# Shaping a minibinder against B1L550

The starting design is an 80-residue minibinder that lays two helices across the strands, a helix and adjoining loops of its target, the protein with UniProt accession B1L550.

Target sequence: MRLPEELLERARDIHSEAPSHRIKLDRVGSFGLKVPVEFKGFLLLAEADVWVSLPEGRRGVDLSRQVEAIYELSNPPKDPFSLCREAAISLLEKLNYADSSGVSIRFDAPLQDGESLKYYGVEISSIASDEIINKIRVEILGMTACPCTAELIRAYKSSEIAATHTQRSLGILEVSTKAEHPDPDKLASIIERAMSSPLRTYTKRPDEGGLVIRSLSNARLAEDVVREMIHLFLEEFGHLPEDTHILAAVRSMESVHMHDIYAERSFSLDEIRKEISSH

Starting design: SKVEIRFEGDDPYAFRWALYFMREMAKLYGAEVEYRIEGDRLTIKITGLPERIRRWLARLAEFLAERFGVEVEYTIEDKE

Backbone model:
Amino acid sequence: MRLPEELLERARDIHSEAPSHRIKLDRVGSFGLKVPVEFKGFLLLAEADVWVSLPEGRRGVDLSRQVEAIYELSNPPKDPFSLCREAAISLLEKLNYADSSGVSIRFDAPLQDGESLKYYGVEISSIASDEIINKIRVEILGMTACPCTAELIRAYKSSEIAATHTQRSLGILEVSTKAEHPDPDKLASIIERAMSSPLRTYTKRPDEGGLVIRSLSNARLAEDVVREMIHLFLEEFGHLPEDTHILAAVRSMESVHMHDIYAERSFSLDEIRKEISSH
Amino acid sequence: SKVEIRFEGDDPYAFRWALYFMREMAKLYGAEVEYRIEGDRLTIKITGLPERIRRWLARLAEFLAERFGVEVEYTIEDKE
Repeated sequence: MRLPEELLERARDIHSEAPSHRIKLDRVGSFGLKVPVEFKGFLLLAEADVWVSLPEGRRGVDLSRQVEAIYELSNPPKDPFSLCREAAISLLEKLNYADSSGVSIRFDAPLQDGESLKYYGVEISSIASDEIINKIRVEILGMTACPCTAELIRAYKSSEIAATHTQRSLGILEVSTKAEHPDPDKLASIIERAMSSPLRTYTKRPDEGGLVIRSLSNARLAEDVVREMIHLFLEEFGHLPEDTHILAAVRSMESVHMHDIYAERSFSLDEIRKEISSH
Repeated sequence: SKVEIRFEGDDPYAFRWALYFMREMAKLYGAEVEYRIEGDRLTIKITGLPERIRRWLARLAEFLAERFGVEVEYTIEDKE
């Protein structure tokens, strides 16, 4: 049933009233919106969240204006980074009672993998206030091989048998910066290079064997995968502002265990440089 | 309160993308969707969208047609 639109003229504007409890809110928004984006020649279906702060004196947010702000900017489809930043700015302009706004956009990014595509997870956000803070999180699966089991098997036979358990591991890089969002393909590459081997969408048996051999030759502890991610990140992105914050993590779905292994380090660029230079 | 979008062409990916996206938009507004695929034709009819969103979808449909090299027509019905 659809009610007559004339009723809008007679109804109270509930959103502009003062609330019974004058408490400010940090995030009031519309989450799970679907938006089209253009990413590196691909038209992708992304999921977006939009929000604003709400001062203590205002009862509600104009939710239809929030949704309109991002949809107006999303057609024709454009790159998700421009959409994210522009929508965050537009929200503050359109909802002038807010002190801050935010937009998050999530999509699976395609990556060429031989004759096929594979996908990795990307979530970007822009938080606008007196300044704009840009955040990006990249998640990509790779293969890891356990060096401890490999050494034990080698010692058992003193043999040429190279064996250990291999498993899928999820690598994570998260970057929060006043600069523009880092290129997600470069972040994904850093994660993959830190792993024992990349995962492929499709392999024939000779290629599959090669991946396993590569993993065994590059056996790494989860801790050392994180350290390598940090090293490679600093080589590529050490030029970002000193207050840029990074999280590097690995969750390894260990094939011989009922549970996962996790390693993580967060830091600012200023912090990690001091740490490294003290050695 | 109705918009009808008719694609014609041999591009199954374009049809699936358009249909999926427009159904998701309809869910956001509590709108009803009917669709029919007949060979190289996709017809999508949505009832219950605001006027601005109906026009927004028509513009997107034109973009999709150009992007994927298919033909598109649409009809927007406002009041009744």

On the binder's first helix, W17, Y20, F21 and E24 cover a strand surface that includes target K34, P36, L43 and L45, while M25 and L28 meet target Y71. On its second helix, W56, L60 and F63 follow the target from Y71 into the N75–P77 loop. At either end, binder R52 and R67 form salt bridges with target E68 and E38, respectively.

All structures and effects on binding described here are computed, not measured. Each round modifies the current lead, the best design so far.

## 1. E24W, L60M and F63K

Engineered into the starting design, E24W, L60M and F63K are predicted to loosen binding greatly. Binder E24 originally rests against target K34, L60 against target P77, and F63 against target L43, P76 and P77. The variant cannot be placed reliably. A lysine charge in the nonpolar site of F63 is a plausible cause, but the substitutions are not separated. The starting design remains the lead.

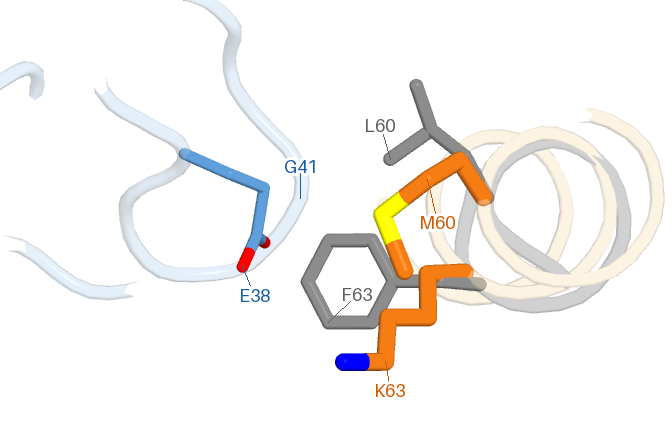
F63K and L60M near target E38 and G41, with the old binder overlaid on the new pose; old side chains are gray, new ones orange and target residues blue. Throughout, dashed lines are the polar contacts of just the one model drawn; a bond that most other predictions lack is treated as absent in the text.

## 2. Y13W, Y20E and L28Y

The predicted effect of Y13W, Y20E and L28Y on binding is about neutral. Binder position 13 loses a marginal contact with target L43, and position 20 leaves target L45. Y28 keeps target L33 but exchanges target Y71 for G32. These contacts may be dispensable, or the changes may offset one another. None is kept.

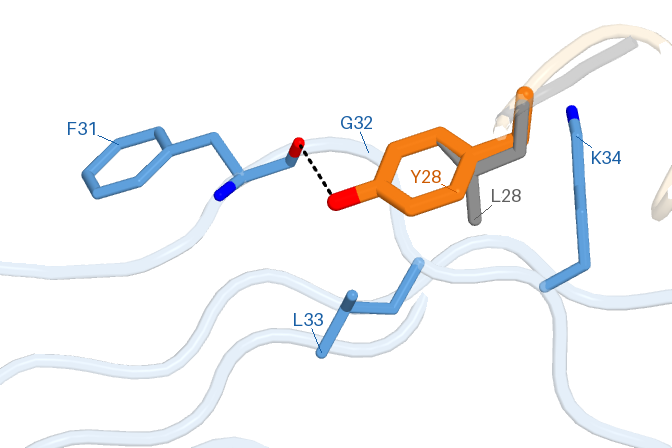
L28Y beside target F31, G32, L33 and K34, with the old binder overlaid on the new pose.

## 3. F21Y

What F21Y produces is weaker predicted binding. The tyrosine retains the phenylalanine's contacts with target K34, V35, P36 and L45 and adds a hydrogen bond to the K34 backbone. However, binder W56 no longer packs against target Y71. Accommodating the hydroxyl may disturb nearby packing by more than the bond repays. F21 stays.

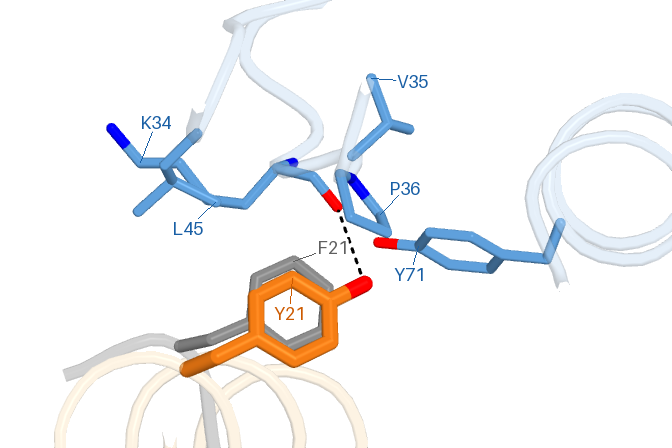
F21Y among target K34, V35, P36, L45 and Y71.

## 4. Y13W, Y20E and E24Y

Following Y13W, Y20E and E24Y, the design is expected to bind more tightly. Where binder E24 simply lay against target K34, Y24 covers target L33 and K34 and hydrogen-bonds to the K34 backbone and target Y71. Binder E20 keeps target L45 and gains a salt bridge to target K34. Position 13 still only grazes target L43, and F21 loses target K34 and V35.

Round 2 shares Y13W and Y20E without a gain, which points toward Y24 linking the target's strand and helix, although it is not tested alone. All three substitutions enter the current lead.

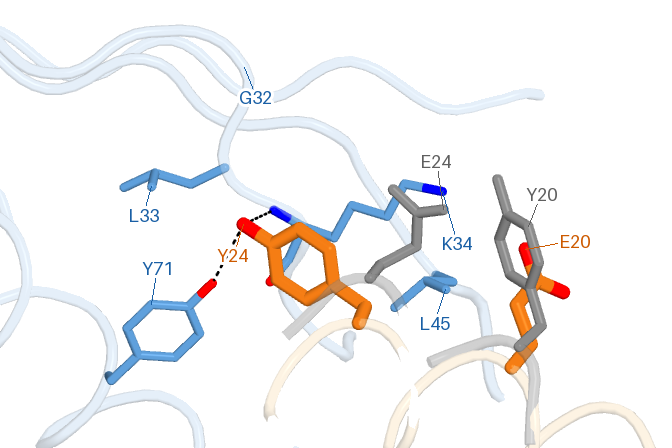
E24Y and Y20E with target G32, L33, K34, L45 and Y71.

## 5. L28Y and L60F

Introduced into the current lead, L28Y and L60F roughly preserve predicted binding. Binder position 28 moves from target Y71 to L33 and V67, and F60 adds target P36 to the leucine's contacts with N75 and P77. Meanwhile, binder Y24 loses target L33, binder F63 loses target P76, and binder E80 approaches the like-charged target E5. Gains and losses appear to cancel, and the lead is unchanged.

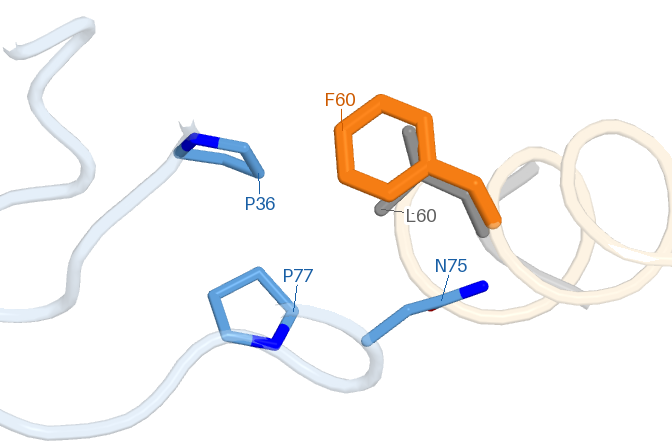
L60F with target P36, N75 and P77.

## 6. Y24E, M25A and L28Y

The computed effect of Y24E, M25A and L28Y on binding is strongly negative. All three original residues touch target Y71, and without them no dependable pose emerges. Since L28Y is tolerated in other combinations, the likelier causes are losing the ring and hydrogen bonds of Y24, shortening M25, or both. The variant is dropped.

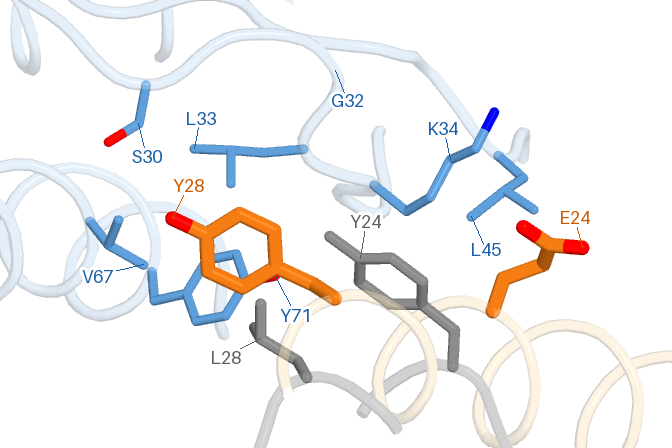
Y24E and L28Y with target residues including L33, K34, V67 and Y71.

## 7. L28Y, D40N and F63Y

Together, L28Y, D40N and F63Y produce essentially unaltered binding in the prediction. Binder position 28 trades target Y71 for V67, and loop position 40 stays out of steady contact. Y63 keeps target P76 and P77 and hydrogen-bonds to target E38, which binder R67 now also packs against, but the ring leaves target L43. The exchange seems even, and nothing is carried forward.

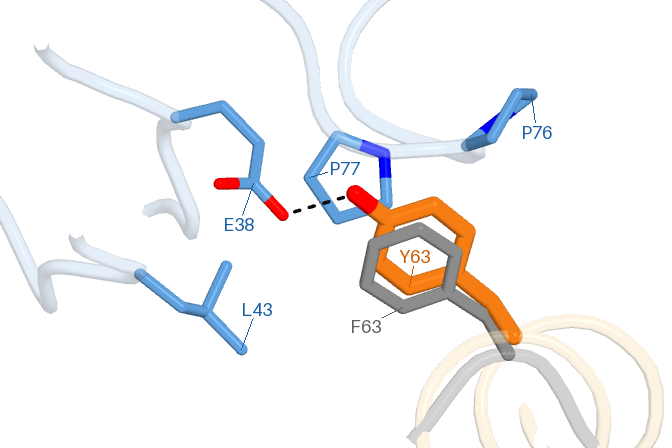
F63Y with target E38, L43, P76 and P77.

## 8. W13Y, L28Y and L60F

Following W13Y, L28Y and L60F, the design is predicted to bind slightly more tightly. As in round 5, Y28 reaches target L33 and V67 instead of Y71, and the larger F60 extends to target P36. The two variants differ only by the restored Y13, which skims target L43 just as tryptophan does, so its own contacts do not explain the small gain. This becomes the current lead.

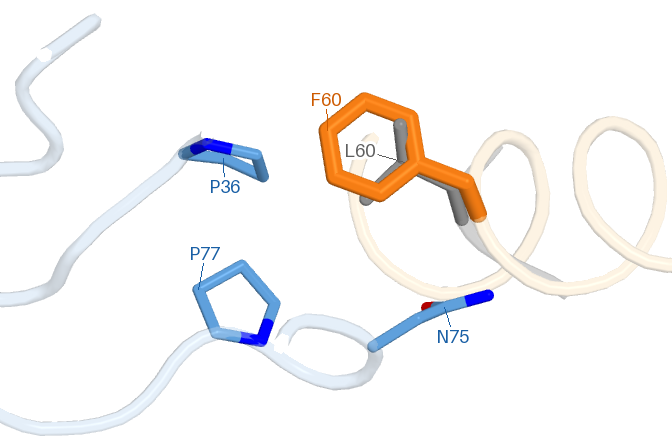
L60F beside target P36, N75 and P77.

## 9. K27Q

Built into the current lead, K27Q is predicted to leave binding about the same. Although it sits on the binder's first helix, neither side chain engages the target steadily, so its charge probably matters little. K27 is retained.

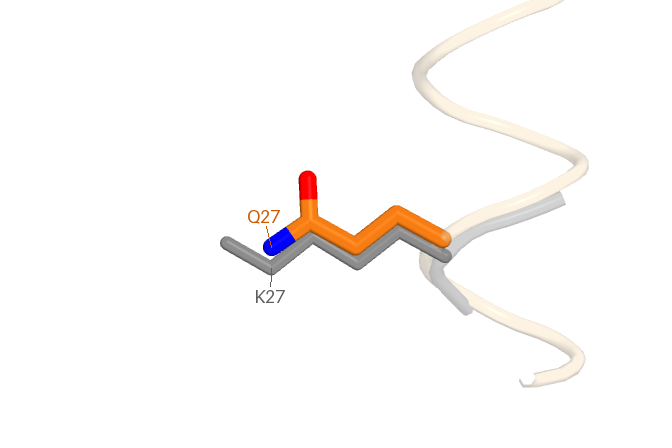
K27Q, with no target residue close enough to be drawn.

## 10. Y29W and F63N

The modelled effect of Y29W and F63N on binding is negative. On the first helix, W29 firms up a glancing contact with target V67. N63 keeps target P76 and hydrogen-bonds to target N75, but gives up L43 and P77. Binder R59 gains a bond to the target N75 backbone and R67 reaches target L43, yet W17 loses target P36 and its bond to the L43 backbone, and E20 leaves target L45.

The new contacts may not compensate for the missing ring at position 63, though W29 could share responsibility. Neither is kept.

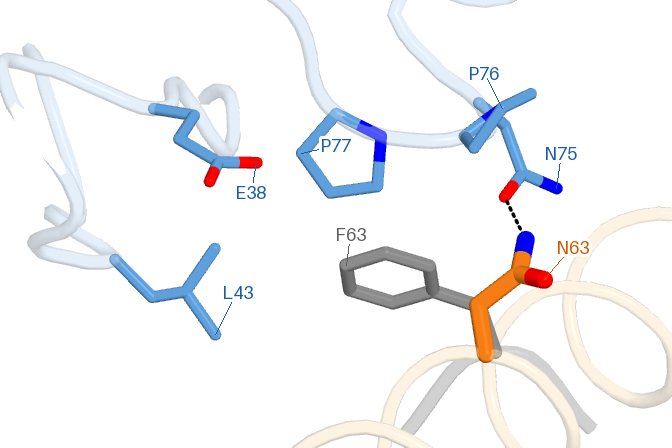
F63N with target E38, L43, N75, P76 and P77.

## 11. E38D, D40N and T47E

What E38D, D40N and T47E in the binder produce is little change in predicted binding. Positions 38 and 47 lie on its strands and 40 in a loop, with no lasting target contact before or after, which probably explains the tolerance. The lead stands.

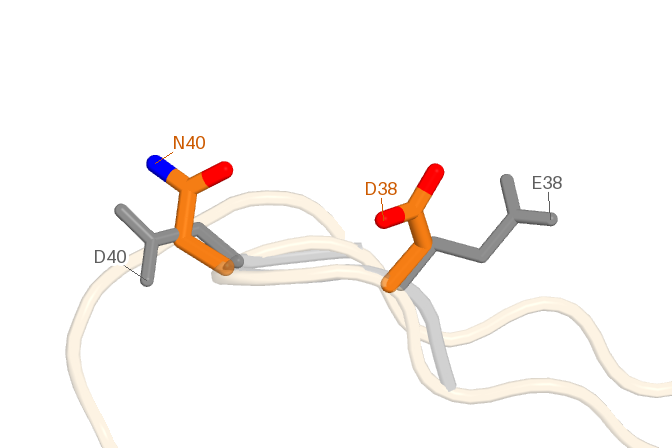
Binder E38D and D40N, with no target residue near enough to show.

## 12. F63Y

Following F63Y, the design is expected to bind more tightly. The ring keeps its place against target L43, P76 and P77, while the hydroxyl adds a hydrogen bond to target E38. In round 7, on a different background, that bond comes with the loss of target L43. Here it supplements intact packing, a likely reason for the gain. Y63 joins the current lead.

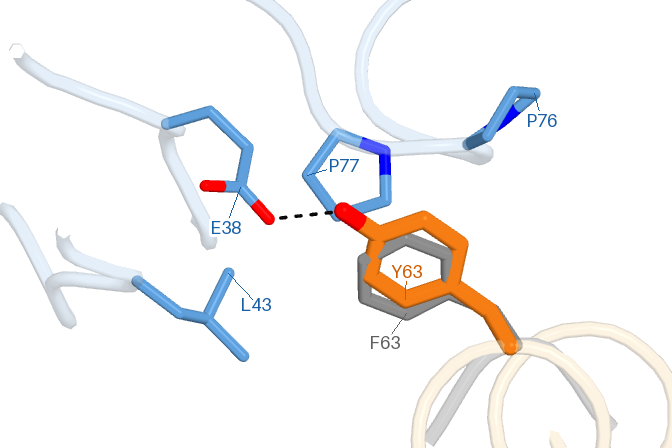
F63Y among target E38, L43, P76 and P77.

## 13. R59Y and L64Y

Engineered into the current lead, R59Y and L64Y sharply loosen predicted binding. On the second helix, R59 only brushes target N75, as L64 does target L43. The variant's placement is uncertain, so contacts cannot explain the loss. The rings might crowd the interface or disturb the binder's own fold. Both are discarded.

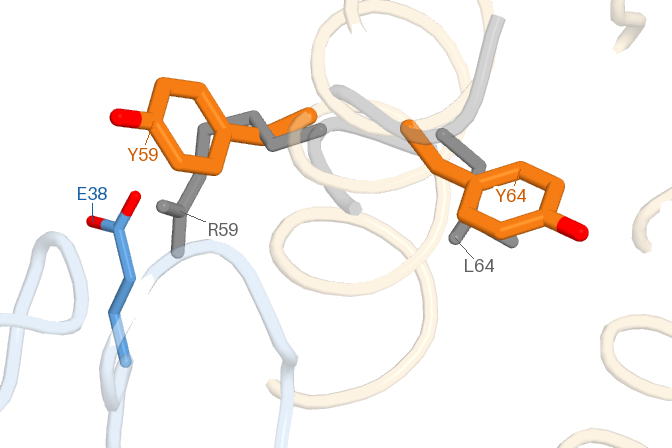
R59Y and L64Y near target E38, with the old binder overlaid on the new pose.

## 14. W56A, Y63R and F68Y

The predicted effect of W56A, Y63R and F68Y on binding is severely negative. In the lead, W56 packs and hydrogen-bonds with target Y71 and N75, Y63 spans target E38, L43 and the loop prolines, and F68 rests on target L43. The variant has no well-defined pose. Removing two aromatic rings and making another more polar plausibly undermines the second helix's binding face, though individual effects are unresolved. The lead is retained.

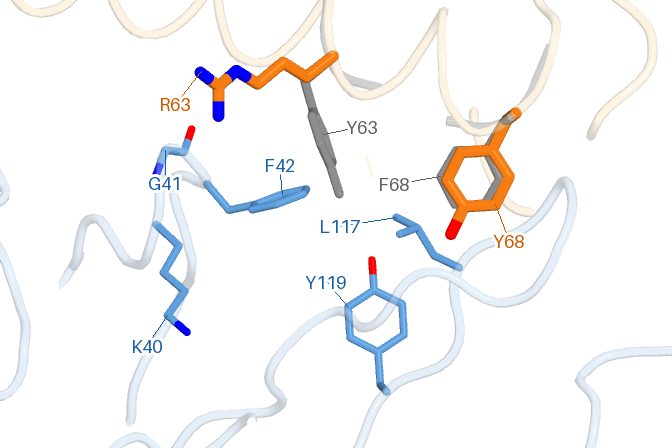
Y63R and F68Y near target K40, G41, F42, L117 and Y119, with the old binder overlaid on the new pose.

## The resulting design

The best design comes from round 12 and differs from the start by Y20E, E24Y, L28Y, L60F and F63Y. Its predicted binding is far better than the starting design's, with moderate confidence in the modelled interface.

Final design: SKVEIRFEGDDPYAFRWALEFMRYMAKYYGAEVEYRIEGDRLTIKITGLPERIRRWLARFAEYLAERFGVEVEYTIEDKE

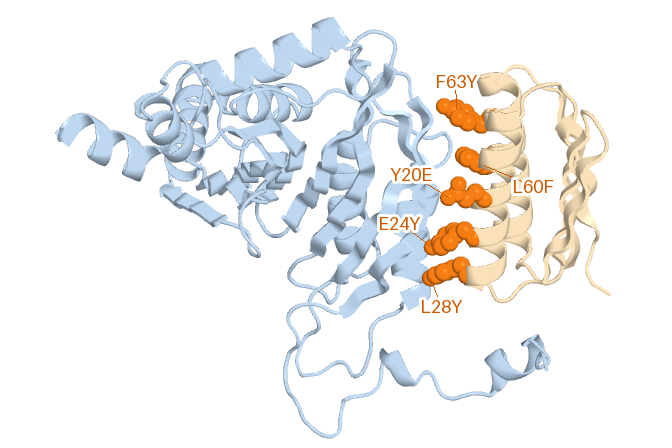
The final complex, with the target pale blue, the binder pale orange and side chains that differ from the start as orange spheres.

## What this target wants

The predictions favor a broad aromatic face edged by salt bridges. On the first helix, binder W17 and F21 cover target P36 and L45, with E20 alongside. Y24 offers a ring to target L33 and K34 and hydrogen bonds to the K34 backbone and Y71. M25 supplies nonpolar contact with target Y71, and Y28 with target L33 and V67.

On the second helix, they favor W56 against target Y71 and N75, F60 between target P36 and P77, and F68 on target L43. Position 63 suits a tyrosine that bonds to target E38 while still covering L43, P76 and P77. Binder R52 and R67 supply positive charges for target E68 and E38.

The predictions disfavor a hydroxyl on binder F21, paired tyrosines at 59 and 64, and the combinations that strip rings from 24, 56 or 63. Substitutions away from the interface change little. Added hydrogen bonds appear most useful when the side chain making them also keeps its packing and leaves the main aromatic anchors seated.